A minibinder for the proteasome lid subunit RPN8/RPN11 from Paenibacillus

The surface this binder covers is one face of a target helix, the loop leading into it, and a neighbouring stretch rich in proline and glycine. It offers aromatic and aliphatic side chains along with exposed backbone. The target is the Paenibacillus proteasome lid subunit RPN8/RPN11, possibly a single domain of it, and the binder has 93 residues. All structures and binding outcomes described here come from computation, not measurement.

Target sequence: MTQDDGSLTYTLSANAYTELLARCRSELPNEACGLLIGSNTNHAIIDGVLPIKNVHPNPRSAFAFEPAAWISAMYQLQVNKQHLVGYYHSHPRSIPIPSTSDSAGSPPQAGAITLIVSFFTHEPVIRAYWKPSDEWLPVELCIEHVQPDNKQAD

Starting binder sequence: DDEDDEVEVEVEAEYGGEKVVVTVEIPKDDPEARKLARYVVLALVYAKGMGASKEDVIKILKEFRDHPLVRKIVAKVLKEYFGVDNPDEEVNQ

Structure prediction before any mutation:
Amino acid sequence: MTQDDGSLTYTLSANAYTELLARCRSELPNEACGLLIGSNTNHAIIDGVLPIKNVHPNPRSAFAFEPAAWISAMYQLQVNKQHLVGYYHSHPRSIPIPSTSDSAGSPPQAGAITLIVSFFTHEPVIRAYWKPSDEWLPVELCIEHVQPDNKQAD
Amino acid sequence: DDEDDEVEVEVEAEYGGEKVVVTVEIPKDDPEARKLARYVVLALVYAKGMGASKEDVIKILKEFRDHPLVRKIVAKVLKEYFGVDNPDEEVNQ
Repeated sequence: MTQDDGSLTYTLSANAYTELLARCRSELPNEACGLLIGSNTNHAIIDGVLPIKNVHPNPRSAFAFEPAAWISAMYQLQVNKQHLVGYYHSHPRSIPIPSTSDSAGSPPQAGAITLIVSFFTHEPVIRAYWKPSDEWLPVELCIEHVQPDNKQAD
Repeated sequence: DDEDDEVEVEVEAEYGGEKVVVTVEIPKDDPEARKLARYVVLALVYAKGMGASKEDVIKILKEFRDHPLVRKIVAKVLKEYFGVDNPDEEVNQ
């Protein structure tokens, strides 16, 4: 029982949210892309991010995973006993809706969701999608926030 | 040592109307190896669909020379889909 009961809500943990935004911001004005990963027995929880180098020739408006980095990341998931929840990419200047370019360039969906992080507005917006065939279907995403006084003392 | 330690598995993935199917020997009852094999094929069919050359995939083979399962799959894809007759000879250079 991995996921996908038709009404499944995905959760983006506070740490993964912070990391996702930081990684996407660091690549501006280029599209950032990468993997969404989890270590939780609930496979609808995203608790980590694995950036993948964008090798698209037009990186301000499109993305393509560097294939060796993708394979290496999948191998590391295996070694670390983590699982792939989905993929992400950013829209530096466009709304958080899949484009025609996203439909053509997206990784195979095979049970994975896609998060789009948009910087079109002042506050970034994250939307989640599922593409089981030819259409992008919205997916409910719950974003956790940092809890007061719950950080680890290191 | 035991012939039941590995089984032949057909691994396939599709991207953008392209499909890659390879048959590889994978340890019996190793679902993690099957999952990794599927993701490797996924990444390779994606690379092919995005216009990767055989030279690009040969670089991947060399990078993963010490990963037996990954190397095996990449070599089969090179031979079957990129026309490289002896992919493993590329690793020894």

At the start, the binder's first helix lies along the target helix, with L36, Y39, V40, A43 and A47 meeting a surface running from target P67 to Q78. Binder Y46 hydrogen bonds to the backbone of target F65 and G105, while binder Y15 and L42 rest against target P108. Binder I60, F64, H67 and V70 also meet the target helix.

Edits are always to the binder. Each variant is compared with the baseline, the best design so far, and its edits carry forward only if it ranks better.

A43P, in the first helix, ranks about the same as the starting design. Proline touches target W70 and I71 just as alanine does. Nearby, binder L44 settles against target I71, while binder L36 loses target M74 and binder Y39 loses target L84. Proline often disrupts a helix, but its compact ring appears to be tolerated here.

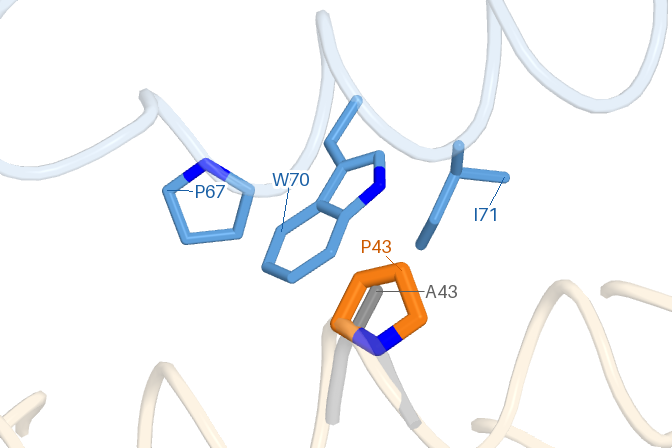
A43P beside target P67, W70 and I71, with the old side chain in gray, the new one in orange and target residues in blue. In every panel, a dashed line is a polar contact in that particular model; only those that persist from model to model count as bonds in the text.

I26V with Y39Q also leaves the ranking about where it is. Position 26, in the second strand, has no lasting target contact with either residue. At 39, tyrosine lies against target M74 and L84; glutamine keeps M74, gives up L84 and hydrogen bonds to target W70 and Q109. The polar contacts may roughly repay the loss of the ring.

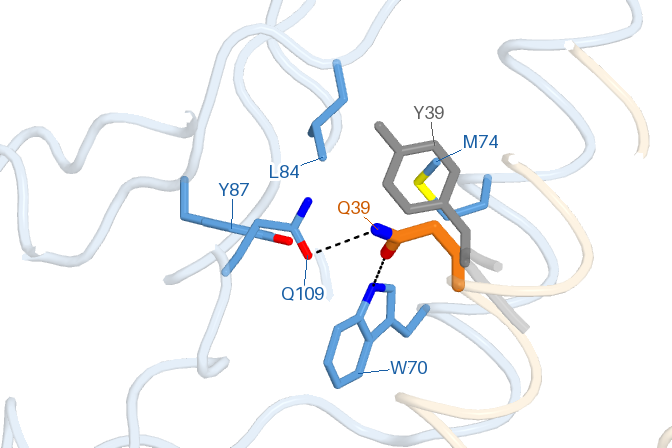
Y39Q with target W70, M74, L84 and Q109.

The variant combining E14L, L36N, L44Y and Y46E is expected to be a much weaker binder. It cannot be placed reliably on the target, so its new contacts are unknown. In the baseline, E14 and L44 only graze the target, but L36 covers target M74, Y75 and Q78, and Y46 combines backbone hydrogen bonds with ring contacts to target F65, W70 and P107. Putting polar or charged residues at those two sites is a plausible cause, though no edit is isolated.

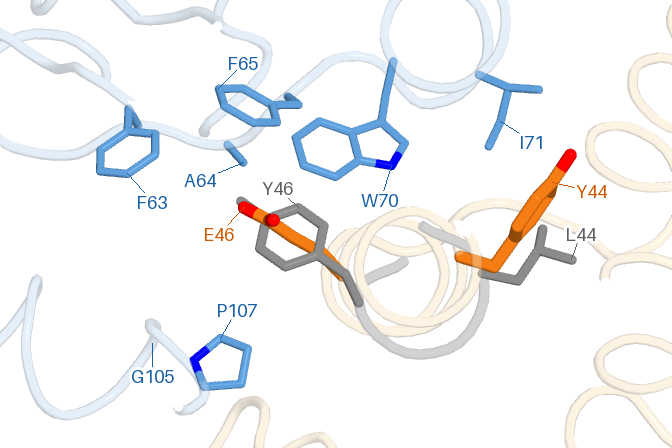
Y46E and L44Y with target F65, W70, I71, G105 and P107.

L36I together with A43L ranks far worse, again with no dependable bound arrangement. Both edits keep hydrophobic character, which suggests a problem of shape. Isoleucine branches closer to the backbone than the leucine facing target M74, Y75 and Q78, and leucine needs much more room than the alanine facing target W70 and I71. Either could be responsible.

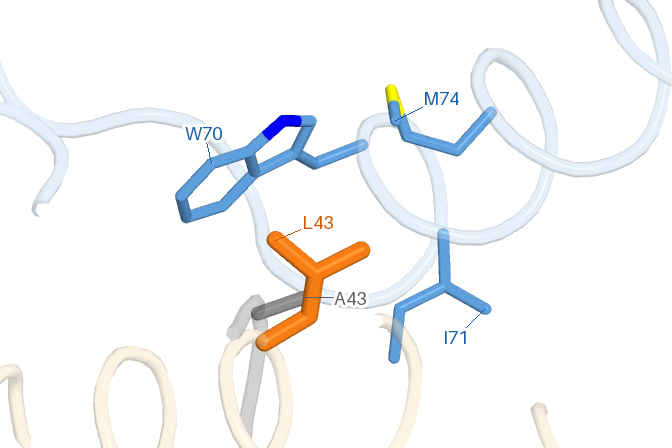
A43L with target W70, I71 and M74.

With E14L, L36K, L44H and E63Q, the design ranks far worse and its position on the target is uncertain. Binder E14, L44 and E63 originally just brush target P108, I71 and A68, respectively. L36 is the only well-engaged residue replaced, so a charge on its largely nonpolar patch is a suspect, but the other edits may contribute.

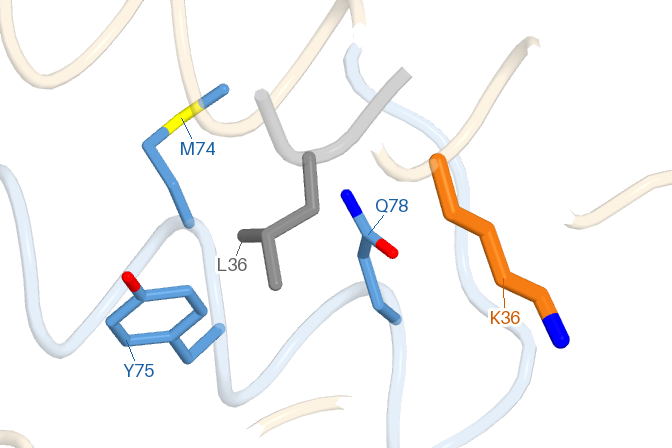
L36K with target M74, Y75 and Q78.

M50H, further along the first helix, is expected to make a stronger binder. Methionine only skims target H56 and A64, whereas histidine sits against A64. A flat, less flexible side chain may settle more readily on this loop. This edit enters the baseline.

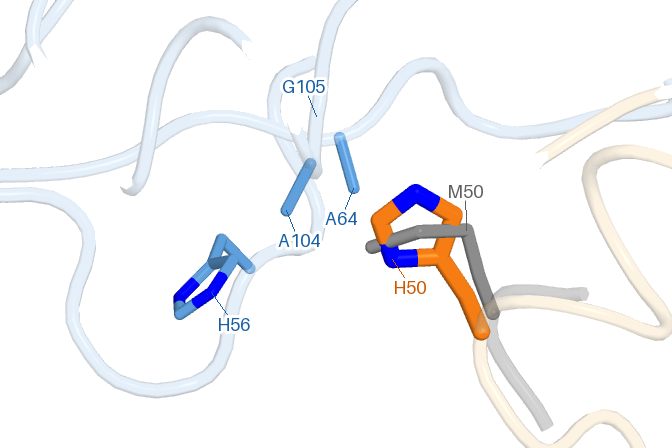
M50H with target H56, A64, A104 and G105.

Y15F, E32D, A47R and H67N together rank far worse. Phenylalanine at 15 keeps target P108 but lacks the hydroxyl that bonds to the backbone of target A104. The shorter aspartate at 32 still touches target Q78 but loses the hydrogen bonds to it, and asparagine at 67 scarcely reaches target Y75, where histidine rests. Arginine at 47 keeps contact with target P67, which binder I60 now also meets, but puts a long charged chain beside a nonpolar ring. The blame cannot be divided among these changes.

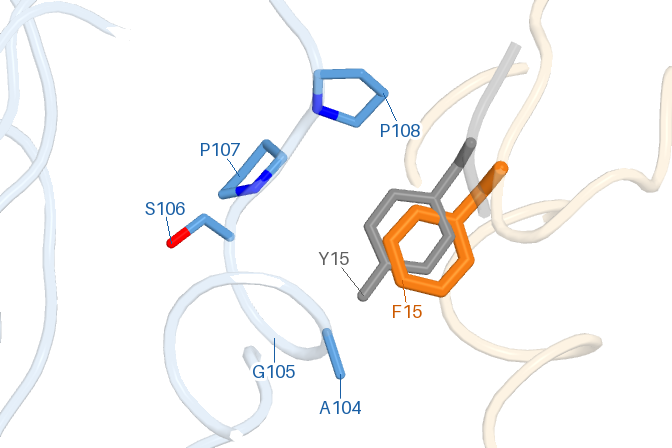
Y15F with the target stretch from A104 to P108.

L42I makes no real difference to the ranking. Both isomers fit against target W70 and P108, so this first-helix site appears to accept either branching pattern. The baseline keeps leucine.

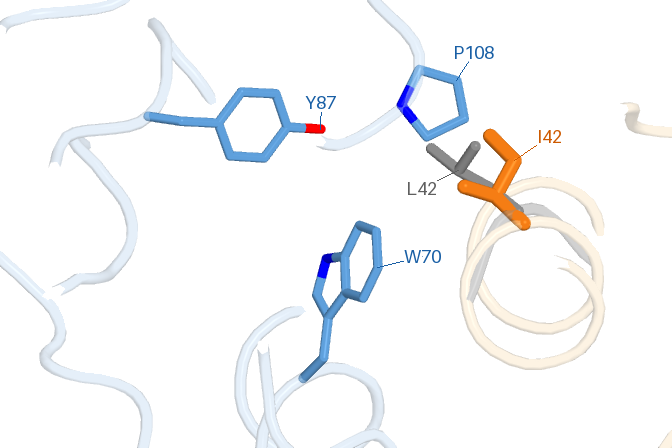
L42I with target W70, Y87 and P108.

A much weaker binder is expected from E32V with L36K. Valine cannot reproduce the hydrogen bonds between binder E32 and target Q78, and hardly reaches that residue. Lysine at 36 still lies along target Y75 and Q78 but loses M74. Binder I60 gains target P67, evidently without making up for the weakened contacts at the other end of the target helix.

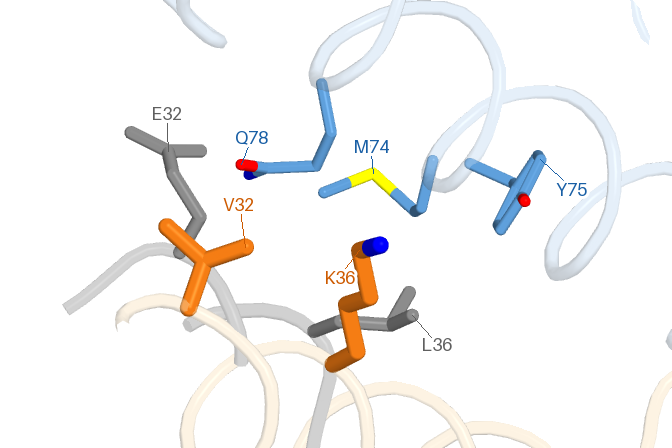
L36K and E32V with target M74, Y75 and Q78.

The combination of L36F, A43P, A52Y and V70I ranks better. Phenylalanine at 36 covers the same target M74, Y75 and Q78 as leucine, with a broader surface. Proline at 43 adds target P67 to its contacts with W70 and I71, and tyrosine at loop position 52 also reaches P67, where alanine makes no lasting contact. In the third helix, isoleucine at 70 turns a glancing touch on target I71 into contact with both I71 and Y75. Binder L44 also gains target I71, while binder E32 loses its backbone hydrogen bond to target Q78.

Fuller nonpolar coverage of the target helix is a reasonable explanation, although no single edit can take the credit, and A43P alone is neutral in the starting design. All four edits join the baseline.

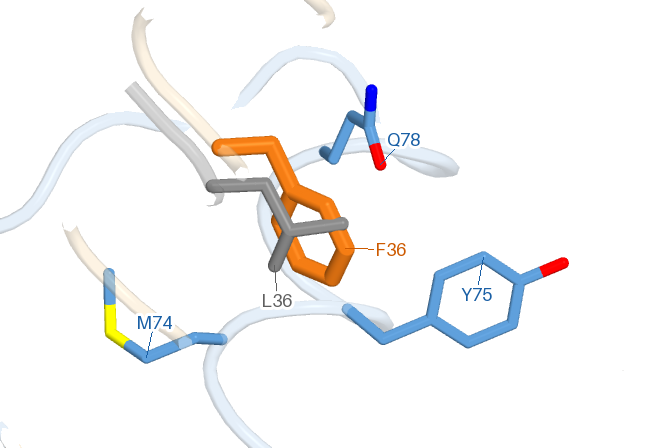
L36F with target M74, Y75 and Q78.

Y15F, L44F, Y46S and F64Y give a variant that ranks far worse. Serine at 46 is too short to replace tyrosine against target A64, F65 and W70, and the hydrogen bonds to the backbone of F65 and G105 disappear. Residue 15 loses its bond to target A104 and shifts from P108 to G105, S106 and P107. Phenylalanine at 44 keeps target I71, while tyrosine at 64 trades target A68 for Y75 and bonds to the backbone of S72. Binder I60 gains target I71 as binder V40 loses it. The emptied site at 46 is the most conspicuous loss, though not a proven cause.

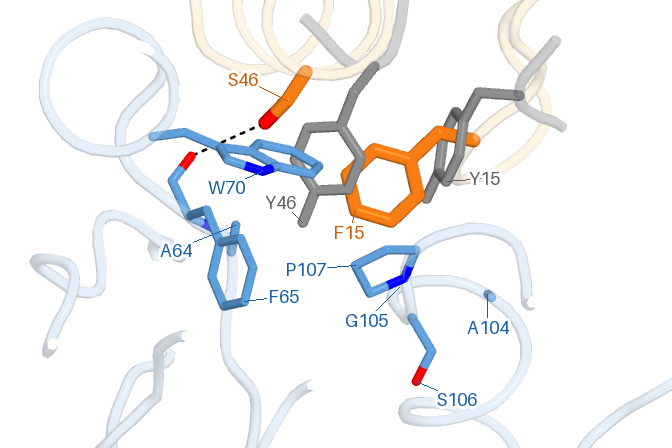
Y15F and Y46S with target A64, F65, W70 and A104 to P107.

A13L paired with L42I is expected to be a stronger binder. Alanine at 13, in the first strand, has no lasting target contact, but leucine reaches target P108. Isoleucine at 42 preserves the contacts with target W70 and P108. Elsewhere, binder Y46 gains target P107, and binder H50 hydrogen bonds to the backbone of target A104. Since L42I alone is neutral on an earlier baseline, the added cover over P108 from L13 is the likelier source of the gain. Both edits are kept.

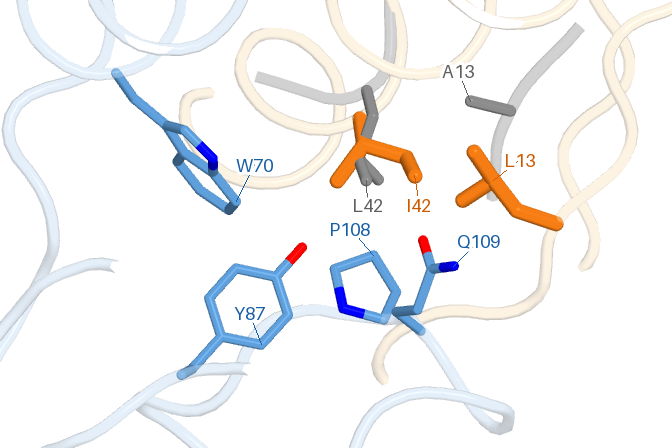
L42I and A13L with target W70, Y87, P108 and Q109.

A33S with L44T ranks far worse. Neither residue at 33 makes lasting contact with the target. At 44, the smaller, more polar threonine only grazes target I71, where leucine fits snugly, and binder F36 also loses target M74. Besides thinning the nonpolar contact, both edits bring in residues less suited to a helix, which may unsettle the binder's main contact surface.

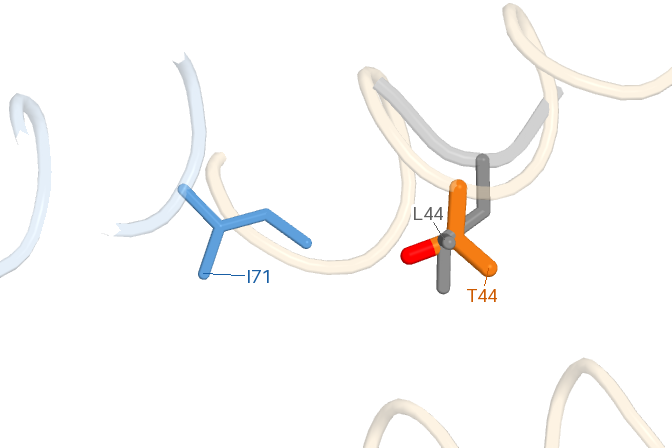
L44T with target I71.

For Y39N, the ranking is essentially unchanged. Asparagine keeps target M74 and lets go of L84, as glutamine does at this position. Together, these variants suggest that the ring and its contact with L84 add little. Tyrosine stays in the baseline.

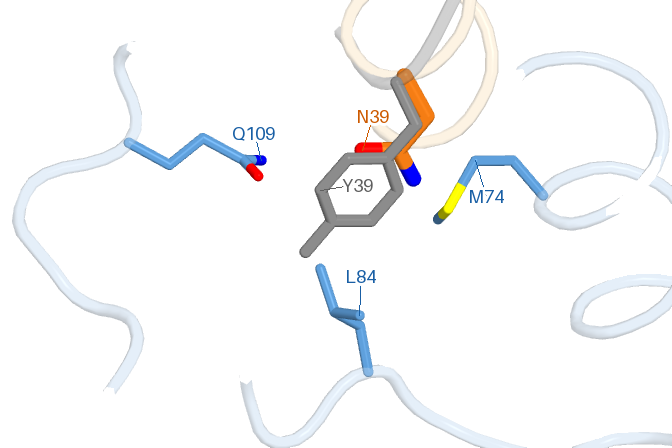
Y39N with target M74, L84 and Q109.

P43F and Y46I together are expected to give a much weaker binder. Phenylalanine at 43 keeps target P67 and W70 but moves from I71 toward F65. Isoleucine at 46 loses all of tyrosine's ring contacts and backbone hydrogen bonds, retaining just a faint touch on target S106. Although binder Y39 gains target W70, binder Y15, F36 and I42 lose target P108, Q78 and W70, respectively. Such scattered losses suggest that the whole binder sits differently.

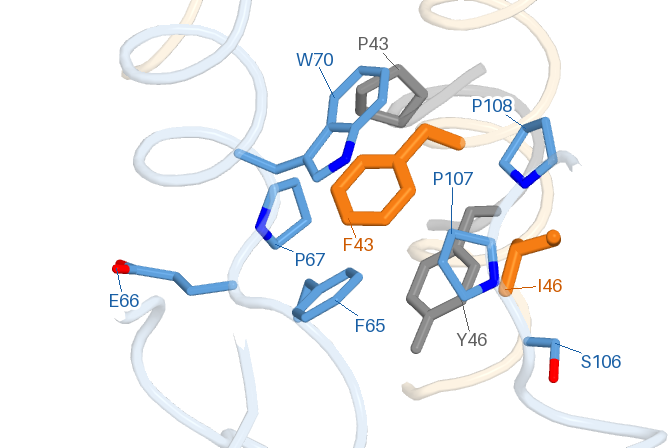
Y46I and P43F with target F65, P67, W70 and S106 to P108.

Y15F on its own ranks level with the baseline. Either ring rests on target P108, and in this baseline the tyrosine no longer hydrogen bonds to target A104. Its hydroxyl therefore seems dispensable here, though that need not hold for the earlier designs in which it forms the bond. The edit is not kept.

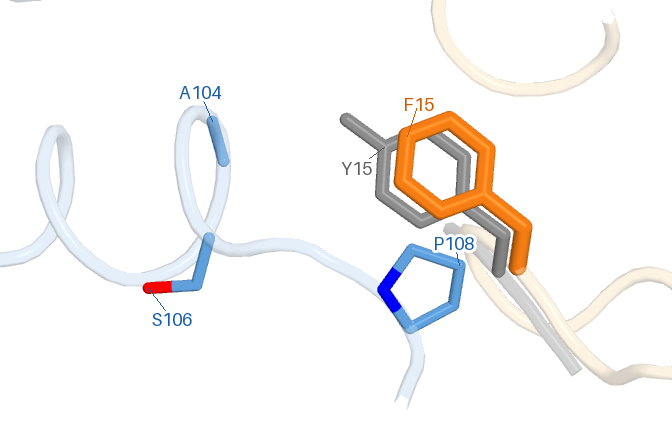
Y15F with target A104, S106 and P108.

The set Y46V, H50F, F64L and H67Y ranks far worse. Valine at 46 touches target W70 and P108 but cannot bond to the backbone of F65 or G105. Phenylalanine at 50 contacts target H56, A64, A104 and G105, yet forfeits histidine's hydrogen bond to A104. Leucine at 64 keeps target I71 but loses A68, and tyrosine at 67 stays against target Y75. Binder E32 regains its backbone bond to target Q78 and binder I60 meets target P67, but binder E63 comes close to the like-charged target E66. The new nonpolar contacts apparently do not offset the losses and this possible repulsion.

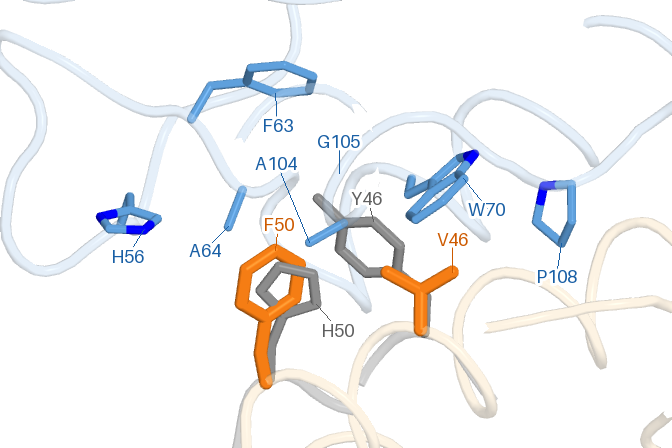
Y46V and H50F with target H56, A64, W70, A104, G105 and P108.

P43L alone is expected to make a much weaker binder. Leucine still touches target W70 and I71 but loses P67. Around it, binder I42 loses target W70, binder L44 loses target I71, and binder I60 slides from target A68 to P67. The larger side chain probably props the surfaces apart, which fits the poor ranking of the earlier variants with leucine or phenylalanine at 43.

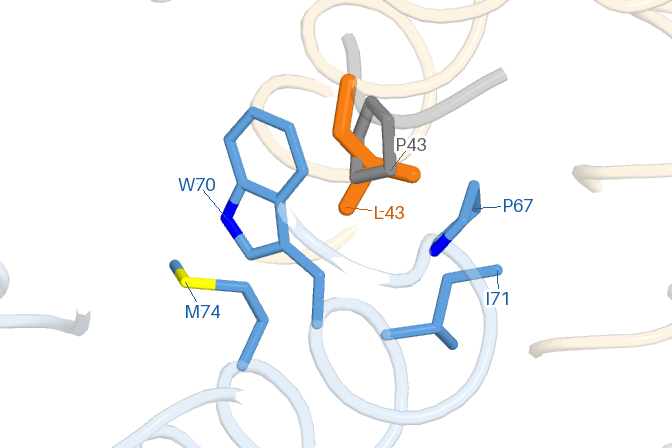
P43L with target P67, W70, I71 and M74.

The best design overall carries A13L, L36F, L42I, A43P, M50H, A52Y and V70I. It ranks far better than the start, and its interface is predicted with confidence.

Final binder sequence: DDEDDEVEVEVELEYGGEKVVVTVEIPKDDPEARKFARYVVIPLVYAKGHGYSKEDVIKILKEFRDHPLIRKIVAKVLKEYFGVDNPDEEVNQ

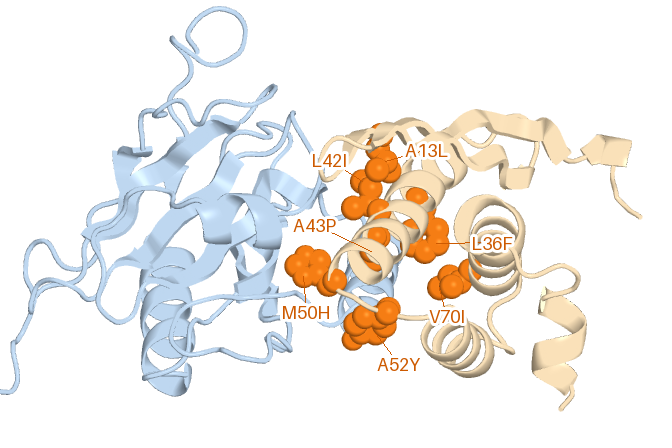
The final complex, with the target in pale blue, the binder in pale orange and side chains that differ from the start as orange spheres.

Against this target, the predictions favor close nonpolar coverage of the helix. Binder F36 covers target M74, Y75 and Q78; V40, L44, F64 and I70 gather around target I71; and A47 and Y52 meet target P67. Position 43 favors a compact residue, alanine or proline. On the neighbouring stretch, target P108 suits aliphatic residues at binder 13 and 42 and an aromatic ring at 15.

The predictions also favor side chains that reach exposed target backbone: tyrosine at 46 for F65 and G105, and histidine at 50 for A104. Every variant replacing Y46 ranks far worse, although each carries other edits too. Position 39 is forgiving and accepts polar amides. The clearest thing to avoid is bulk at 43, followed, on the evidence of combined edits, by losing Y46 or placing polar or charged residues at 36 or 44.